The target is a four-helix bundle protein from Veillonellaceae. The site lies on its helices, where exposed hydrophobic side chains sit among polar and charged ones. All structures and binding outcomes here came from prediction, not measurement.

Target sequence: MDHKDLIVWQKAILLTQVIYSLTKQFPRDEVFGLTNQIRRAVISVPSNIAEGFNRGSDKEFIYFLKVAKGSAAEVETQLIISKKLNYINDDDVKPALDLYNEIVRMLGTLIIKIEKKLERKADL

Starting nanobody: QVQLQESGGGSVQAGGSLRLSCVASGSIPSILLTDWYRQAPGKQRELVAGIFSNGIISYGDFVKGRFTISRDNAKNTVYLQMDSLKPEDTAVYYCAAYIRGPSGLILKYWGHGTQVTVSS

Backbone model:
């Protein structure tokens, strides 16, 4: 099984594409500010999923999934900031927020599933 | 201008089957993901199935092999085959799609919904 077969990874790649398309409309004076920050945060989401998957231990996978979840929350925060600064409107931000919510739910479910697997092994 | 139109809803007895269609029309440079959602009265909208442009398919956990998503590119249509229907499947079913427009901006478009009613 490859990390590219993970649905959560596929959704994170789509979120990255959505964020890059959206941030093209940000003011040019944000290139080294908010534009750079949100793009770095969103890339980290699929990157950490892939890294955790490929490290080969359940403990490491949980660690990187939690880092990915943190990066996703950073993206959400920066989208909220972007909307309050009037760089984007509600209709433009909604596709990203929908993906964010789905990704966080999938990451949470996956983390809990692996944690329960580790608990059962420790009881043996 | 992109429009999504669902069809194929209706009433069936438990154990029956329905095939929903989602037809995309308008200026459609590329579709990145097409999803089916459903919403029962008093409940939140939930993801049923999705098909990515690369052909990867996902299903909600409640599907348990009863539904199949597929795509006919010649007709710009995504299908949801629903078998072994249960009264709990009663809902308005919506299709949605992430579409990259000519400017490169990716937006999410929604259909108007089609009612599915499953009688016990």
């Amino acid at each position: 099984m490859d990390h590219k077969d993970l649905i959560v990874w596929q959704k994170a790649i789509l979120l990255t594409q959505v964020i890059y398309s959206l941030t093209k409309q940000f003011p040019r004076d944000e290139v080294f500010g908010l534009t750079n920050q949100i793009r770095r945060a969103v890339i980290s989401v699929p990157s950490n999923i892939a890294e955790g998957f490929n490290r080969g231990s359940d403990k490491e996978f949980i660690y990187f999934l939690k880092v990915a979840k943190g990066s996703a929350a950073e993206v959400e925060t920066q989208l909220i900031i972007s909307k309050k600064l009037n760089y984007i409107n509600d209709d433009d931000v909604k596709p990203a927020l929908d993906l964010y919510n789905e990704i966080v739910r999938m990451l949470g479910t996956l983390i809990i599933k692996i944690e329960k697997k580790l608990e059962r092994k420790a009881d043996l | 201008q992109v429009q999504l139109q669902e069809s194929g809803g209706g009433s069936v007895q438990a154990g029956g089957s329905l095939r929903l269609s989602c037809v995309a029309s308008g200026s459609i440079p590329s579709i990145l993901l097409t999803d089916w959602y459903r919403q029962a009265p008093g409940k939140q909208r939930e993801l049923v199935a999705g098909i990515f442009s690369n052909g990867i398919i996902s299903y909600g956990d409640f599907v348990k092999g009863r539904f199949t998503i597929s795509r006919d590119n010649a007709k710009n249509t995504v299908y949801l085959q629903m078998d072994s229907l249960k009264p709990e499947d009663t809902a308005v079913y919506y299709c949605a799609a992430y579409i990259r427009g000519p400017s490169g901006l990716i937006l999410k478009y929604w259909g108007h919904g089609t009612q599915v009613t499953v009688s016990s």

Residues are numbered sequentially along each chain, not by an antibody scheme. Every mutation was made in the binder, whose three recognition loops are CDR1, CDR2 and CDR3. Each variant was built on the best design so far and compared with it.

## Variant 1: positions 33 and 52

Leu33 to Arg in CDR1, with Phe52 to Ile in CDR2, ranked far worse. Leu33 had rested on target Leu14, and Phe52 on target Gln10 and Lys11. No reliable pose emerged. A positive charge near that lysine or the loss of the ring could have been responsible.

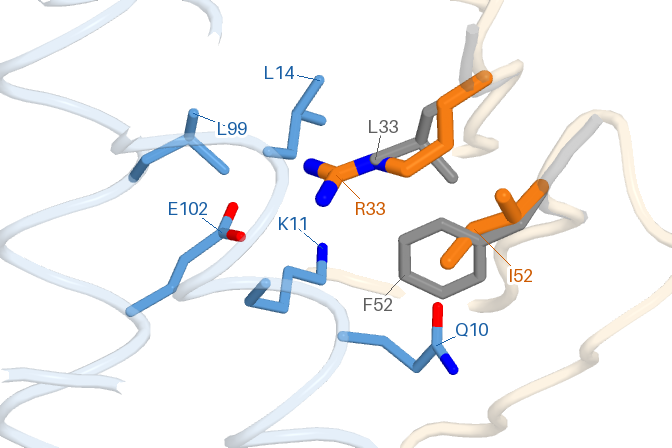
Leu33 to Arg and Phe52 to Ile, overlaid on the earlier pose near target Gln10, Lys11 and Leu14, with old side chains gray, new ones orange and target residues blue. Here and below, any dashes link polar atoms that lie close in one sampled model; the text follows the consensus of the predictions, so the two can differ.

## Variant 2: positions 104 and 107

Gly104 to Leu and Leu107 to Tyr, both in CDR3, were predicted to weaken binding greatly. Gly104 had grazed target Ser21, and Leu107 target Asp91, Asp92 and Pro95. The variant could not be placed confidently; perhaps the added bulk distorted the loop.

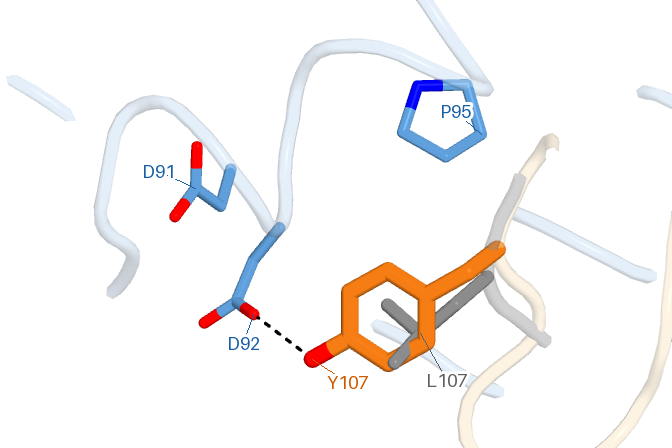
Leu107 to Tyr beside target Asp91, Asp92 and Pro95.

## Variant 3: position 106

With Ile106 to Leu in CDR3, computed binding fell sharply. Ile106 had nestled against target Gln17, Val18 and Ser21, its backbone hydrogen-bonded to that serine. Leucine, equal in size but branched farther from the backbone, gave no dependable pose, suggesting that shape mattered here.

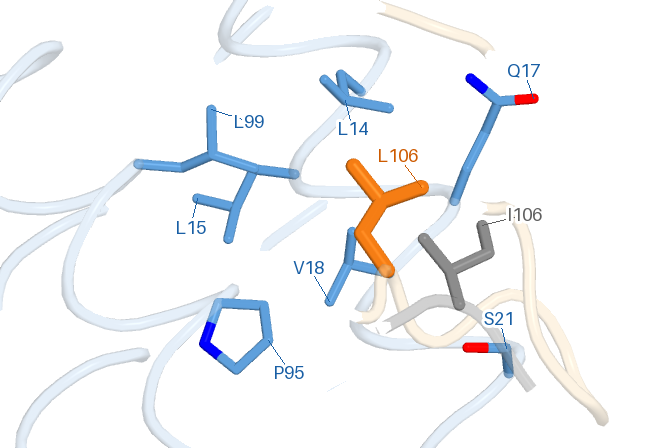
Ile106 to Leu, overlaid on the earlier pose near target Gln17, Val18 and Ser21.

## Variant 4: positions 57 and 107

Ile57 to Leu in CDR2, with Leu107 to Ile, ranked about the same and was not kept. Residue 57 still brushed target Ile7, while residue 107 skimmed only target Pro95. Such marginal contacts apparently allowed conservative swaps.

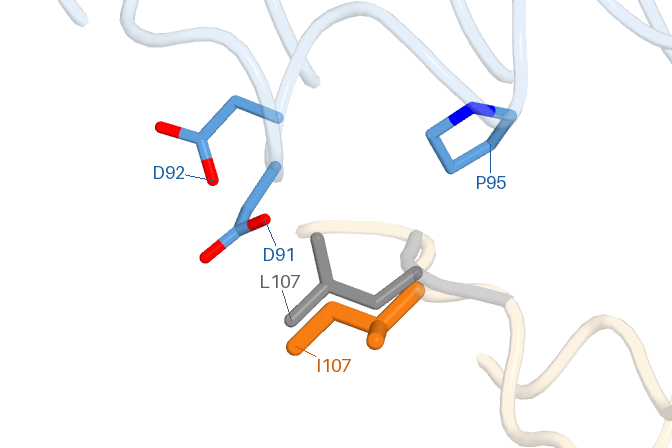
Leu107 to Ile near target Asp91, Asp92 and Pro95.

## Variant 5: positions 57 and 58

Ile57 to Leu with Ser58 to Asn came out ahead in the prediction, and both were carried forward. As before, residue 58 lay against target Ile7 and residue 57 only grazed it. The longer asparagine may have fitted more snugly, but it was not tested alone.

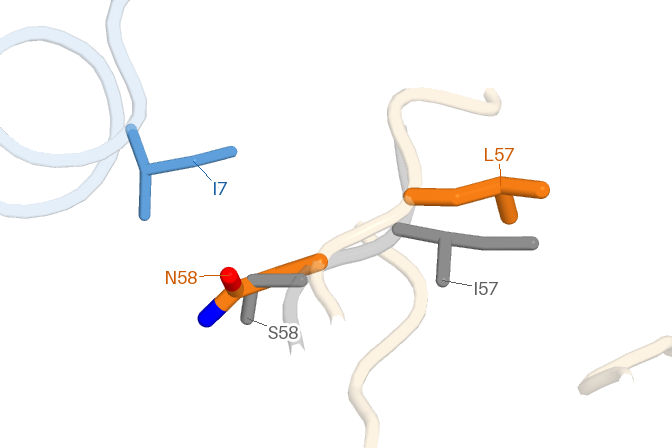
Ser58 to Asn and Ile57 to Leu beside target Ile7.

## Variant 6: positions 33 and 105

Leu33 to Phe, with Leu105 to Gly in CDR3, was predicted to be very damaging. Leu33 had touched target Lys11 and Leu14, and Leu105 target Leu22. Without a reliable new pose, crowding by the ring and loss of hydrophobic surface at the glycine both remained plausible causes.

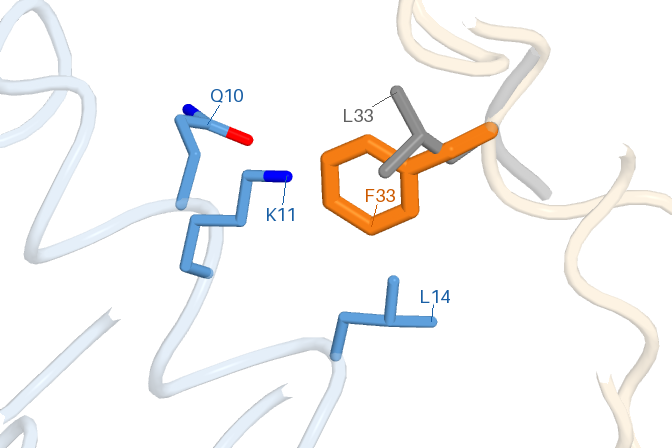
Leu33 to Phe, overlaid on the earlier pose near target Gln10, Lys11 and Leu14.

## Variant 7: position 98

Tyr98 to Arg in CDR3 ranked far worse. The tyrosine had covered target Leu14, Pro95 and Leu99, and the new pose was uncertain. This hydrophobic patch probably suited an aromatic ring better than a charge, which is costly to remove from water.

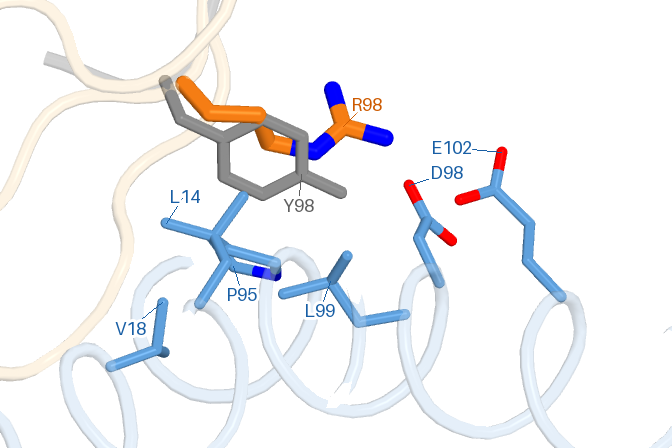
Tyr98 to Arg, overlaid on the earlier pose near target Leu14, Pro95 and Leu99.

## Variant 8: position 29

Pro29 to Ser in CDR1 was predicted to strengthen binding and was kept. Neither residue touched the target consistently, although binder Leu107 now settled against target Asp92. Proline restricts the backbone, so its removal may have acted indirectly through loop shape.

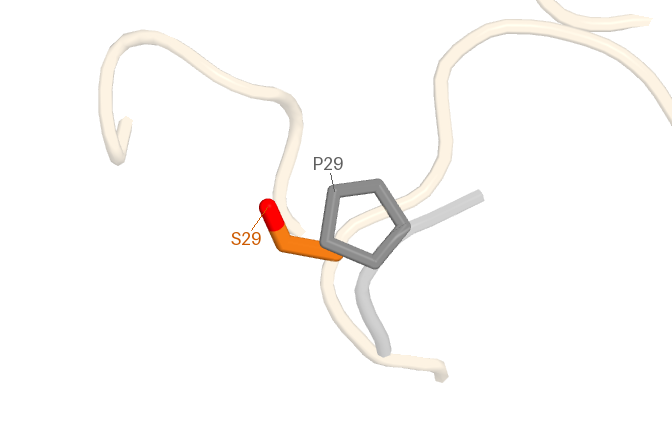
Pro29 to Ser, with no target residue near enough to draw.

## Variant 9: position 105

Leu105 to Phe came out far behind in the prediction. The side chain moved from target Leu22 to Gln25, and binder Leu107 lost its packing against target Asp92. Binder Tyr98 gained a hydrogen bond to the backbone of target Pro95, evidently too little to compensate. The ring may have been too bulky for leucine's place.

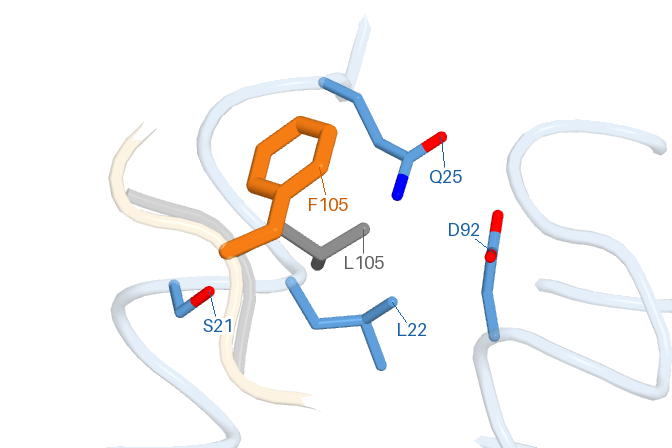
Leu105 to Phe among target Ser21, Leu22 and Gln25.

## Variant 10: positions 57 and 106

Leu57 to Arg with Ile106 to Thr sent computed binding steeply down. No trustworthy pose remained. Leu57 had hardly met target Ile7, whereas Ile106 had sat against target Gln17, Val18 and Ser21. The smaller, polar threonine was thus the likelier cause, though arginine could have contributed.

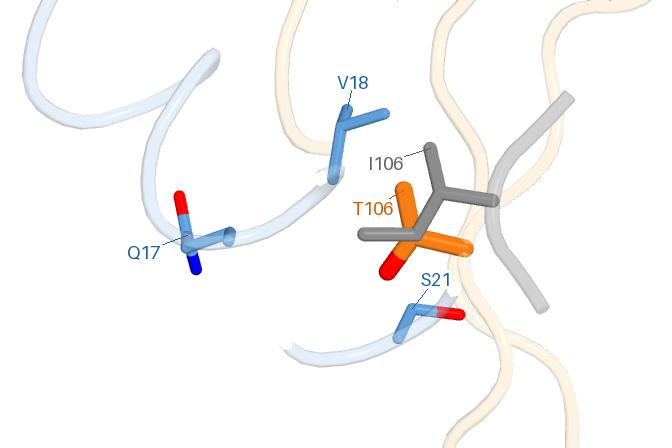
Ile106 to Thr beside target Gln17, Val18 and Ser21.

## Variant 11: positions 105 and 108

Leu105 to Phe with Lys108 to Ala, both in CDR3, ranked far worse. Residue 105 traded target Leu22 for Ser21. Ala108 still touched target Pro95 but could not keep lysine's salt bridge to target Asp98. Binder Tyr37, in the framework, lost its hydrogen bond to target Glu102, and Leu107 eased off target Asp92. Phenylalanine alone had already ranked far worse, so alanine's share was unclear.

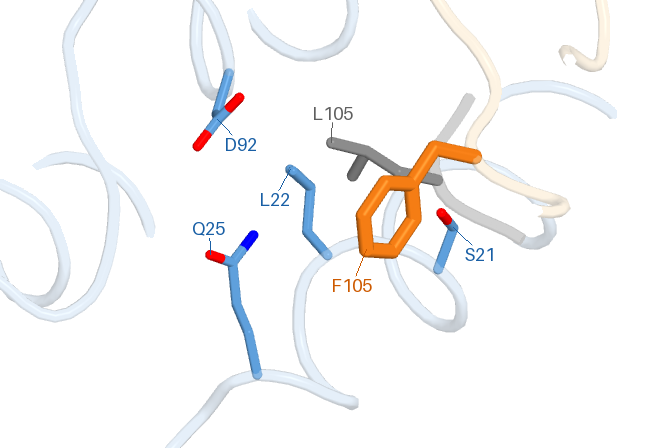
Leu105 to Phe near target Ser21, Leu22, Gln25 and Asp92.

## Variant 12: positions 35 and 98

With Asp35 to Glu in CDR1 and Tyr98 to Trp, computed binding went up, and both joined the best design so far. Glu35 kept the salt bridge to target Lys11, though close to the like charge of target Glu102. The larger ring covered target Leu14, Pro95 and Leu99 as before and also reached Val18. Binder Leu32 gained contact with target Gln17, while binder Tyr37 and Lys108 lost their links to target Glu102 and Asp98, respectively.

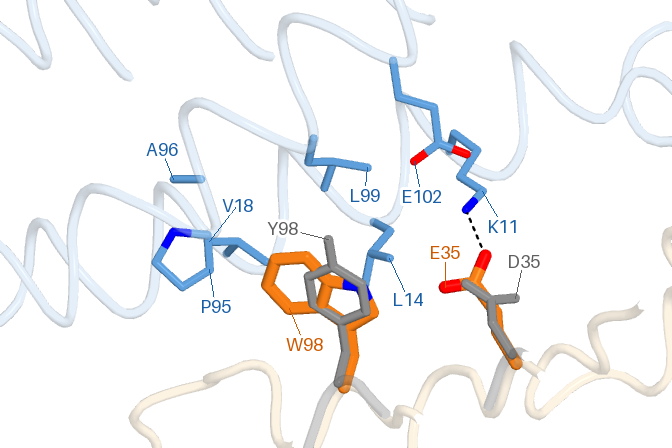
Tyr98 to Trp and Asp35 to Glu with target Lys11, Leu14, Val18, Pro95, Leu99 and Glu102.

## Variant 13: positions 52 and 57

Phe52 to Ile with Leu57 to Gln was predicted to weaken binding. Ile52 reached target Gln10 but no longer Lys11, and Gln57 left target Ile7. Binder Leu33 also lost target Lys11, while binder Asn54 and Ile56 released target Gln10, which now hydrogen-bonded to binder Asn58. The ring may have organized its neighbors.

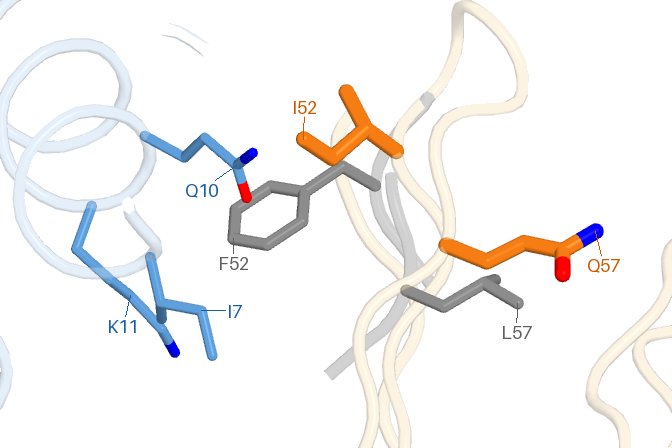
Phe52 to Ile and Leu57 to Gln near target Ile7, Gln10 and Lys11.

## Variant 14: position 98

Trp98 to Tyr left computed binding about level, so tryptophan stayed. Tyrosine covered the same patch except for target Val18, and binder Lys108 regained its salt bridge to target Asp98. Either ring seemed adequate, which suggested that Glu35 contributed to the earlier gain.

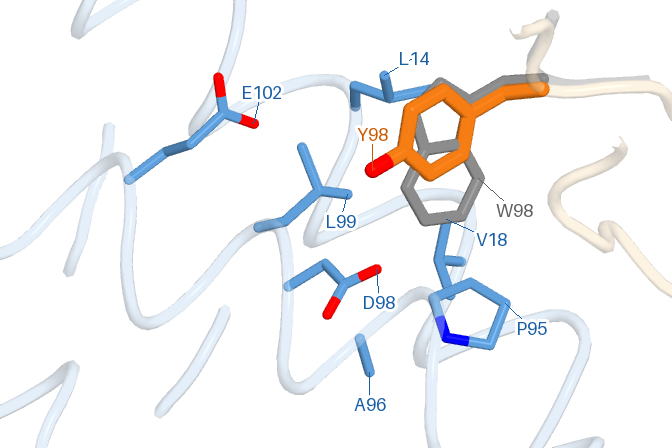
Trp98 to Tyr with target Leu14, Val18, Pro95, Asp98 and Leu99.

## Variant 15: positions 58 and 105

Asn58 to Tyr with Leu105 to Ile was predicted to be tolerated, with no clear gain, and was not kept. Tyr58 stayed on target Ile7 and added packing and a hydrogen bond with target Lys11. Ile105 gave up target Leu22, merely brushing Ser21 and Gln25. The effects may have canceled, or both may have been small.

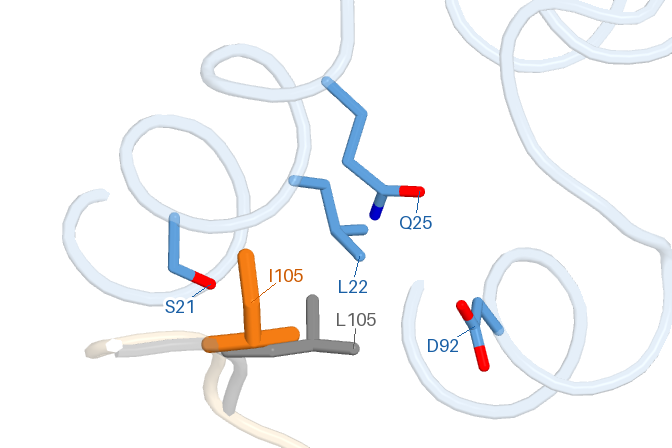
Leu105 to Ile near target Ser21, Leu22 and Gln25.

## Variant 16: positions 54 and 56

Asn54 to Gly with Ile56 to Val, both in CDR2, ranked about the same and was not carried forward. Glycine removed a hydrogen bond to target Gln10, while valine preserved the packing there. That bond appeared dispensable, perhaps because water could replace it.

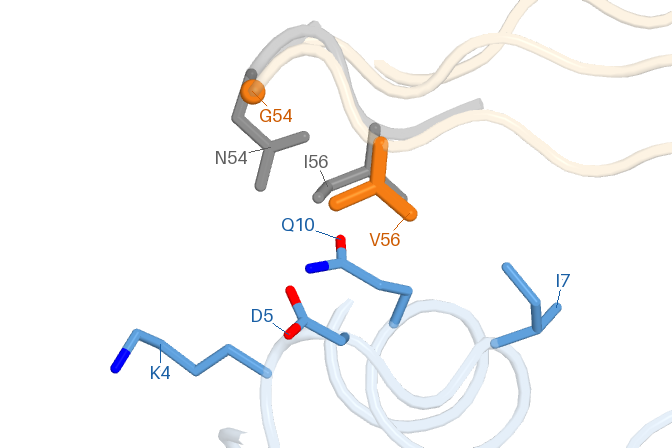
Ile56 to Val and Asn54 to Gly near target Ile7 and Gln10.

## Variant 17: positions 52 and 57

Phe52 to Gly with Leu57 to Val came out behind in the prediction. Neither new residue held a stable target contact. Binder Leu33 lost target Lys11 and Leu14, and the hydrogen bond to target Gln10 passed from binder Asn54 to Asn58. Again, the ring seemed to have supported nearby contacts.

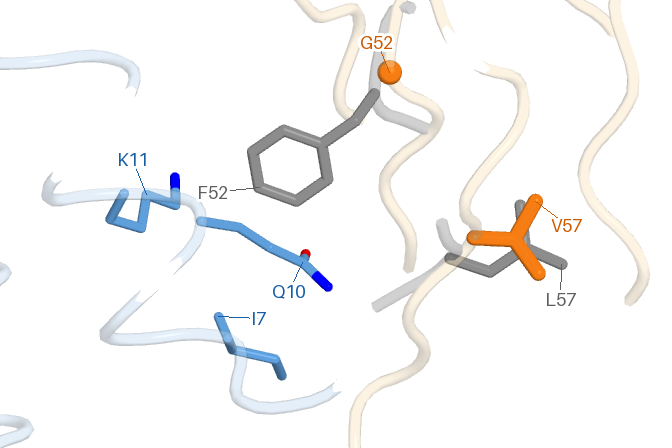
Phe52 to Gly and Leu57 to Val near target Ile7, Gln10 and Lys11.

## Variant 18: positions 52 and 98

Phe52 to Ser with Trp98 to Tyr ranked far worse. Residue 52 lost target Gln10 and Lys11, residue 98 lost target Val18, and binder Leu33 left target Lys11. Binder Asn58 again replaced Asn54 in bonding to target Gln10. Since tyrosine alone had been tolerated, the small, polar serine was the probable cause.

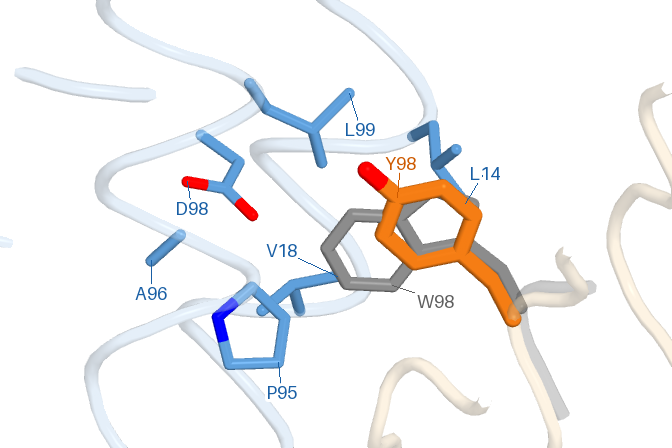
Trp98 to Tyr beside target Leu14, Val18, Pro95 and Leu99.

## The final design

The overall best was variant 12, which ranked far better than the start. It carried Pro29 to Ser, Asp35 to Glu, Ile57 to Leu, Ser58 to Asn and Tyr98 to Trp.

Final sequence: QVQLQESGGGSVQAGGSLRLSCVASGSISSILLTEWYRQAPGKQRELVAGIFSNGILNYGDFVKGRFTISRDNAKNTVYLQMDSLKPEDTAVYYCAAWIRGPSGLILKYWGHGTQVTVSS

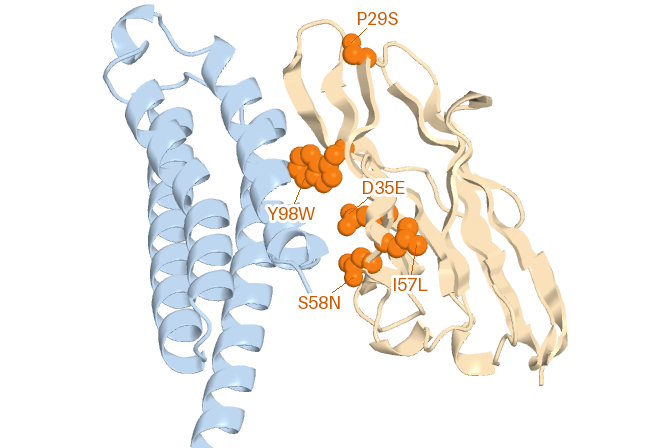
The final complex, with the target pale blue, the binder pale orange and side chains that differ from the start as orange spheres.

## What this target wants

The predictions favored closely fitted hydrophobic side chains on the binder: tryptophan or tyrosine at 98 over target Leu14, Pro95 and Leu99, isoleucine at 106 against target Gln17, Val18 and Ser21, and phenylalanine at 52 on target Gln10 and Lys11. Binder Leu33 and an acidic residue at 35 also engaged that lysine, though neither was changed alone. Serine was preferred to proline at 29, while binder positions 54, 56, 57, 58 and 107 accepted some variation.

The predictions disfavored arginine at 98, phenylalanine at 105 and even the subtle change to leucine at 106. Every variant that replaced Leu33 or Phe52 also fell behind, always alongside a second mutation.